Researcher: The target is a UPF0033 domain-containing protein from Acinetobacter.

Target sequence: MSESNFSVDHEIDARQQPCPMPILMLKRTLKIALQGQILLVKATDPNSQQDLIHFCKIQNLNILQMTQQTNEFHYYIEKS

Starting minibinder: SNLNFSRKELRRVANAIVKTLKKNGLYGEARLVRRIAKKSPPATMASDMVDVLSKKALKKAAKAMRKQGTAVAREFAKKAEAELAKQAQ

Co-folded model of the target and the binder:
Amino acid sequence: MSESNFSVDHEIDARQQPCPMPILMLKRTLKIALQGQILLVKATDPNSQQDLIHFCKIQNLNILQMTQQTNEFHYYIEKS
Amino acid sequence: SNLNFSRKELRRVANAIVKTLKKNGLYGEARLVRRIAKKSPPATMASDMVDVLSKKALKKAAKAMRKQGTAVAREFAKKAEAELAKQAQ
């Protein structure tokens, strides 16, 4: 149990949202985020984890930190 | 333009995009397009498909949809090309 050390500019609560909703919510927020800002995505659907990581890779988004606690995934993503 | 397309027309385009992506080895993205075809409302389905595709996938899908020639396919291609132009900036 540790606290995040990142200052989060946008929080995306995608908990209890099935795939592909967390990815679409992330993309929607990226459209309004400024370059260099940090986005926190919270998701619970395990089917979304691989897709979120893949999406960040193909979109060249920098994942600063990934944590998993029980049934909840947290992604700290920098808009490059 | 924001034309009203039926769910059936949009799903036919999505299926054609999936085929194109799989032919080019882009299986992860093909899976995302299939999920969008199942879950997205018709009003946003084309935009949602564009939103989840990489630059490479957008180029391949846009080229294939231009050859299809239907209004739905052309609308998707326009959105994909607009996104590619934005990413080039």

Modeller: All structures and binding outcomes here are computed predictions, not measurements.

Researcher: The first step puts isoleucine in place of binder Arg35 and threonine in place of Ser54. Arg35, in helix 2, touches target Cys19 and Pro20 and pairs with target Asp51; the loop residue Ser54 touches target Ile58. Does binding improve?

Modeller: No, predicted binding stays about the same, so neither change stays. Both positions keep their partners, but the salt bridge disappears, as does binder Asp51's packing against target Lys27. New contacts with target His54 and Leu24 may compensate.

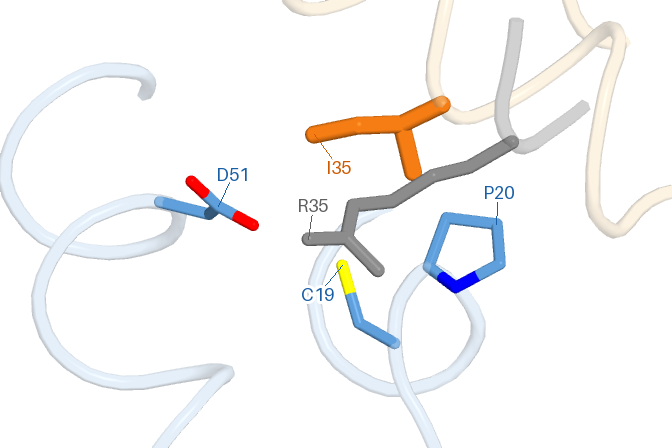
Isoleucine in place of Arg35 beside target Cys19, Pro20 and Asp51, with the old side chain gray, the new orange and target residues blue. Only one of the repeated predictions is pictured each time, with dashes for its possible hydrogen bonds; some don't hold up in repeat predictions, and the text doesn't count them.

Researcher: Binder Ser40, in a loop, grazes target Leu24. Does binding survive glutamine in place of Ser40?

Modeller: Yes, and it is predicted to improve, so glutamine stays. Its longer side chain rests against Leu24, probably covering more of that hydrophobic surface. Binder Asp51 also gains a backbone hydrogen bond to target Lys27.

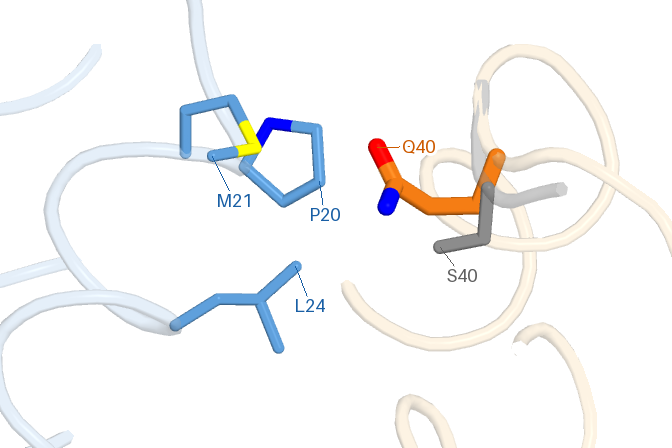
Glutamine in place of Ser40, with target Pro20, Met21 and Leu24.

Researcher: In binder helix 2, Leu32 lies against target Asp51, while Lys39 touches target Pro20 and hydrogen-bonds to the target's Cys19 backbone. Is asparagine in place of Leu32, with leucine in place of Lys39, an upgrade?

Modeller: No, it's a large predicted downgrade, with no reliable bound arrangement. Asparagine offers less hydrophobic surface and leucine's side chain cannot hydrogen-bond, so either could be responsible.

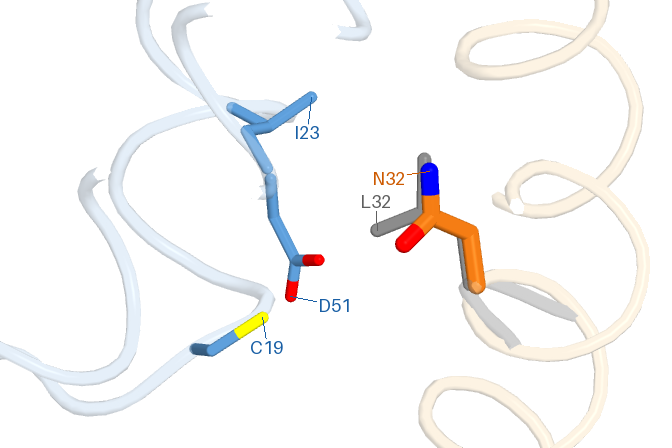
Asparagine in place of Leu32, overlaid on the earlier pose, with target Cys19, Ile23 and Asp51.

Researcher: Binder Asp48, in helix 3, touches target Leu24 and forms a salt bridge with target Arg28. How would proline in place of Asp48 affect engagement?

Modeller: It greatly weakens modelled engagement, leaving the binder's placement uncertain. Proline removes the charge and may distort the helix.

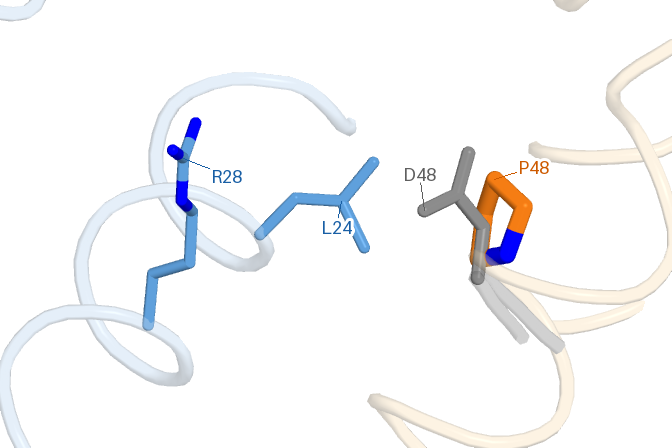
Proline in place of Asp48, with target Leu24 and Arg28.

Researcher: Binder Asp51, in helix 3, contacts target Lys27 and pairs with target Lys31; the loop residue Leu53 makes a backbone hydrogen bond to target Gln59. Suppose isoleucine goes in place of Asp51 and phenylalanine in place of Leu53. What happens?

Modeller: Binding is expected to weaken sharply, and no convincing complex emerges. The lost charge, the aromatic bulk or both could be the cause.

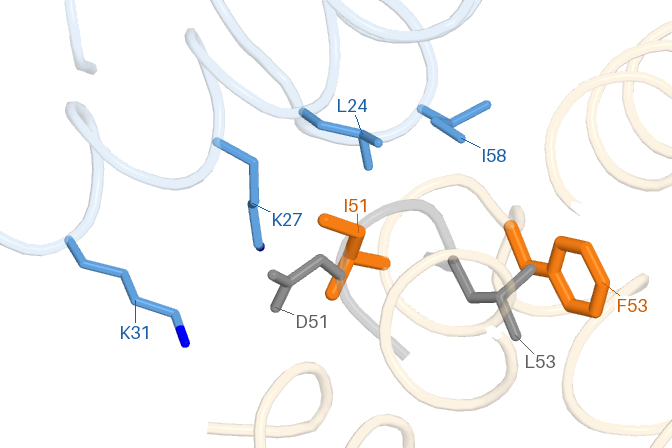
Isoleucine in place of binder Asp51 and phenylalanine in place of Leu53, with target Leu24, Lys27, Lys31 and Ile58.

Researcher: Binder Arg35 still meets target Cys19, Pro20 and Asp51. I'm curious whether lysine in place of Arg35 holds the target more firmly than the best design so far.

Modeller: Yes, more firmly in the prediction, and lysine carries forward. It keeps the same packing and salt bridge, so the contacts don't explain the gain.

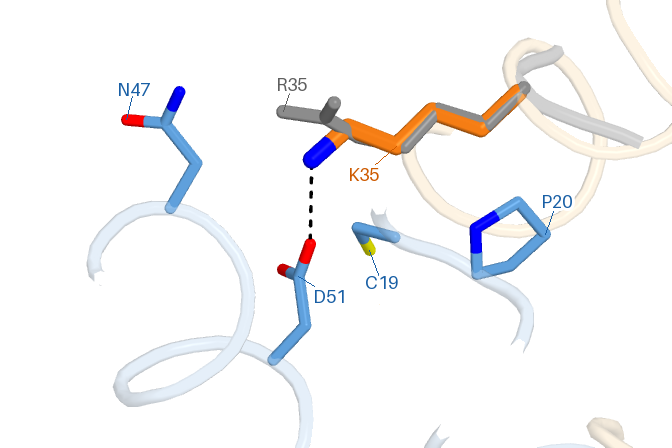
Lysine in place of Arg35, with target Cys19, Pro20, Asn47 and Asp51.

Researcher: Does tyrosine in place of binder Leu53, the backbone partner of target Gln59, make binding better?

Modeller: No, predicted binding is far worse. That bond persists, binder Glu29 gains a hydrogen bond to target His54, and binder Asp51 loses its backbone bond to target Lys27. This exchange hardly explains so large a drop.

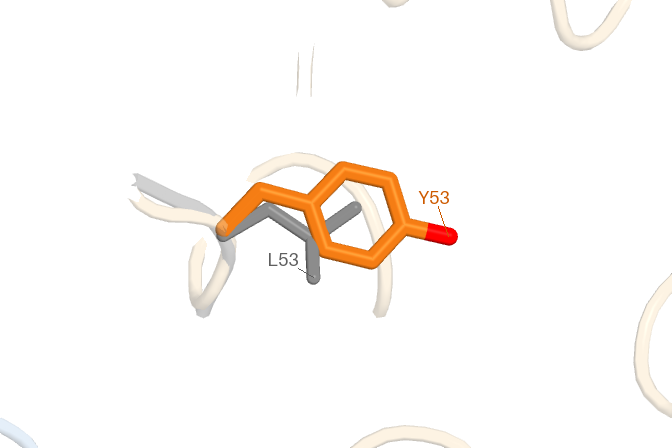
Tyrosine in place of Leu53, with no target residue close enough to draw.

Researcher: Binder Ile36, in helix 2, touches target Pro20; Lys86, in helix 5, has no steady partner. Does binding survive valine in place of Ile36 and glutamate in place of Lys86?

Modeller: Yes, computed binding improves, and both stay. Val36 still touches Pro20 and Glu86 lacks steady contact. Binder Glu83 gains a salt bridge to target Lys31, though the backbone bond to target Lys27 goes. A more negative helix 5 may suit these lysines, but neither change can be credited alone.

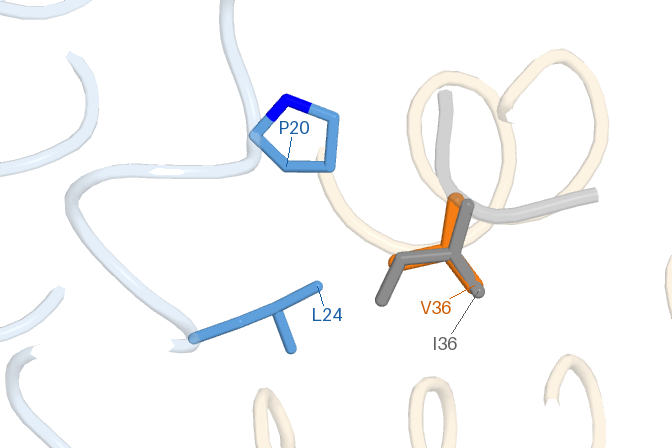
Valine in place of Ile36, with target Pro20 and Leu24.

Researcher: Binder Ser54 rests against target Ile58. Is glycine in place of Ser54 an upgrade over the best design so far?

Modeller: Yes, it's a predicted upgrade, and it is kept. Gly54 only brushes target Ile58 and Gln59, so the benefit may come from loop geometry that glycine permits.

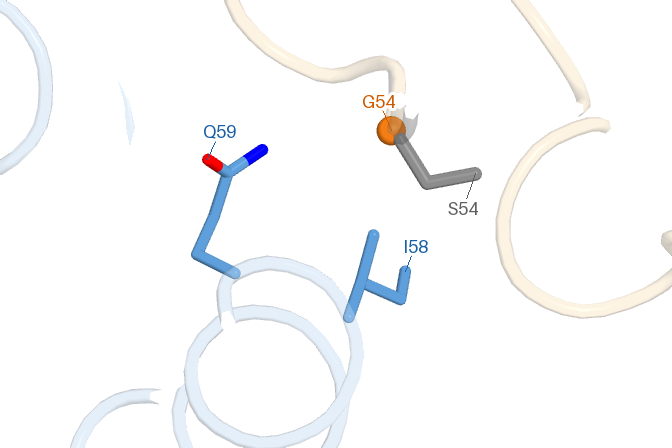
Glycine in place of Ser54, with target Ile58 and Gln59.

Researcher: Binder Val52, in helix 3, lightly touches target Ile23, Leu24 and Phe55. How would tyrosine in place of Val52 alter engagement?

Modeller: It severely weakens predicted engagement, with no dependable docking. That hydrophobic patch may lack room for a ring.

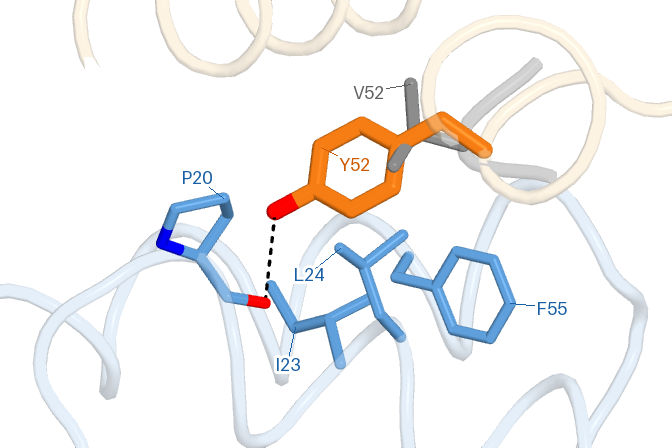
Tyrosine in place of Val52, with target Pro20, Ile23, Leu24 and Phe55.

Researcher: Suppose phenylalanine goes in place of Val52, facing that same patch. What happens to binding?

Modeller: It is expected to weaken greatly, again without a trustworthy placement. Phenylalanine lacks tyrosine's hydroxyl, so bulk is the likelier shared problem.

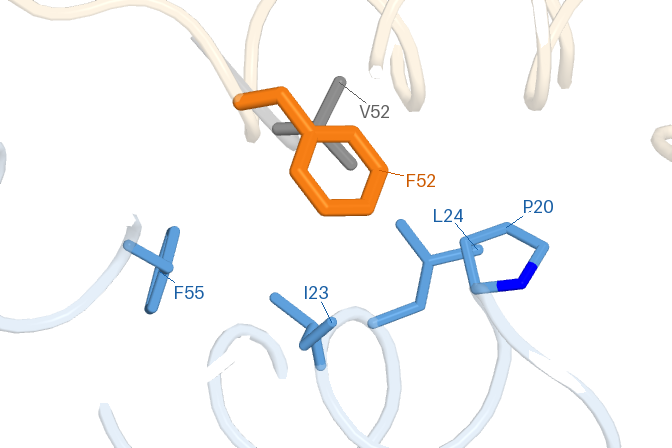
Phenylalanine in place of Val52, with target Pro20, Ile23, Leu24 and Phe55.

Researcher: In binder helix 2, Glu29 touches target Ile58, while Lys35 touches target Cys19 and pairs with target Asp51. Does methionine in place of Glu29, with valine in place of Lys35, improve binding?

Modeller: No, modelled binding is far worse, and the arrangement is uncertain. Losing the salt bridge may contribute, but the earlier Ile35 variant tolerates that, so the cause is unresolved.

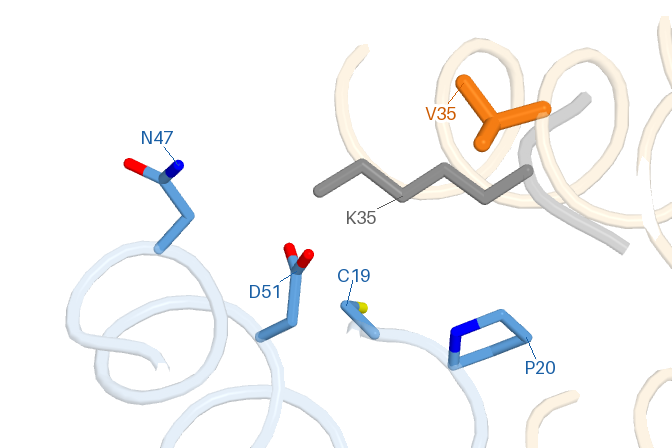
Valine in place of Lys35, overlaid on the earlier pose, with target Cys19, Pro20, Asn47 and Asp51.

Researcher: Binder Glu83, in helix 5, pairs with target Lys27 and Lys31. Does binding survive aspartate in place of Glu83 intact?

Modeller: No, it weakens in the prediction. Asp83 keeps the Lys27 bridge but loses Lys31, probably because its side chain is shorter.

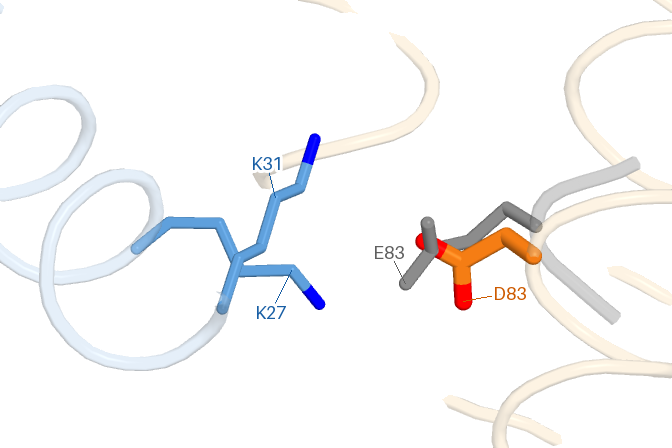
Aspartate in place of Glu83, with target Lys27 and Lys31.

Researcher: Binder Ala62, in helix 4, makes no lasting target contact. Is lysine in place of Ala62 an upgrade?

Modeller: No, it's a predicted sideways move, so alanine stays. Lysine finds no steady partner either, presumably because it lies outside the interface.

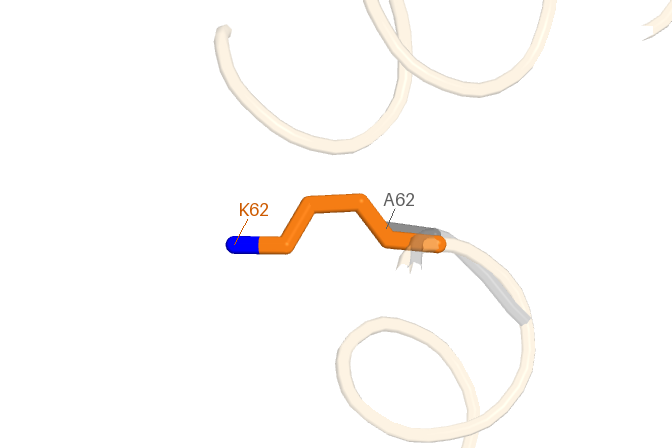
Lysine in place of Ala62, with no target residue close enough to draw.

Researcher: Binder Glu86 now skims target Lys31. How would methionine in place of Glu86 affect engagement?

Modeller: It leaves computed engagement about unchanged, so glutamate stays. Met86 has no stable contact and binder Glu83 loses its Lys31 bridge, suggesting that this bridge alone doesn't explain the aspartate result or the earlier gain.

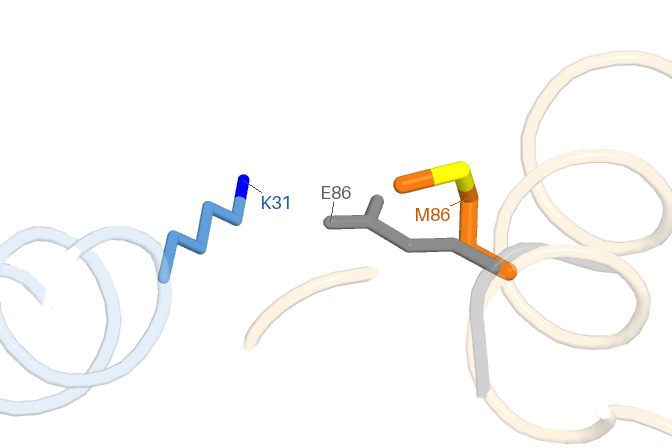
Methionine in place of Glu86, with target Lys31.

Researcher: In binder helix 2, Gly28 grazes target His54 and Glu29 touches target Ile58. Suppose alanine goes in place of Gly28 and aspartate in place of Glu29. What happens?

Modeller: Little difference in binding is predicted, and neither is kept. Ala28 lies against His54, Asp29 hydrogen-bonds to it, and binder Val52 settles against target Leu24. These gains may just offset position 29's lost Ile58 contact.

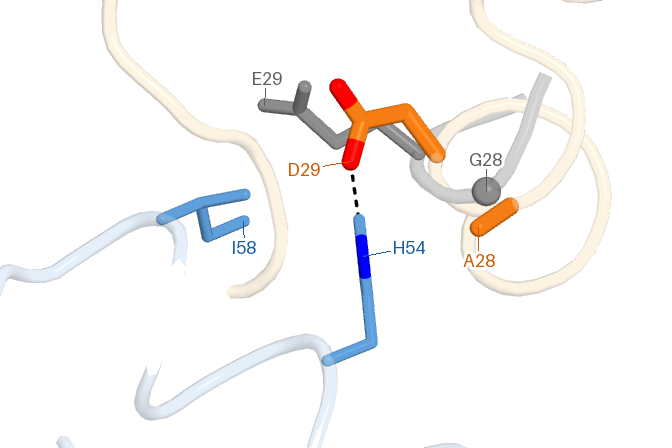
Alanine in place of Gly28 and aspartate in place of Glu29, with target His54 and Ile58.

Researcher: Which design ranks best overall?

Modeller: The one carrying Lys35, Val36, Gln40, Gly54 and Glu86. Its predicted binding is far better than the start's, with a confidently modelled interface.

Its sequence: SNLNFSRKELRRVANAIVKTLKKNGLYGEARLVRKVAKKQPPATMASDMVDVLGKKALKKAAKAMRKQGTAVAREFAKKAEAELAEQAQ

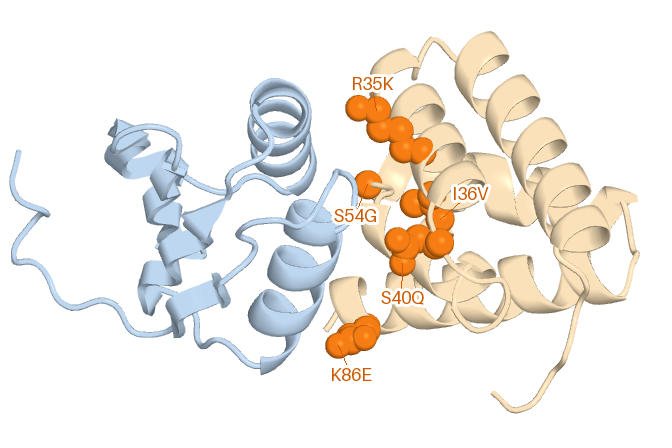
The final complex, target pale blue and binder pale orange, with side chains that differ from the start as orange spheres.

Researcher: What does this target want from a binder?

Modeller: The predictions favor hydrophobic packing flanked by matching charges. Binder Arg31 and Lys35 offer positive charge to target Asp51, with Leu32 packed alongside. Binder Val36 and Lys39 cover target Pro20, and the long, polar Gln40 reaches both Pro20 and Leu24.

Acidic binder residues meet the target's basic helix: Asp48 pairs with target Arg28, binder Asp51 with target Lys31, and Glu83, preferred over aspartate, with target Lys27 and Lys31. Near target Ile58 and Gln59, binder Glu29 supplies packing and Leu53 a backbone bond, with glycine favored at 54.

The predictions disfavor aromatic rings at binder position 52, tyrosine at 53 and proline at 48. The pairs Asn32 with Leu39, Ile51 with Phe53, and Met29 with Val35 also fare badly, though their individual effects remain unknown.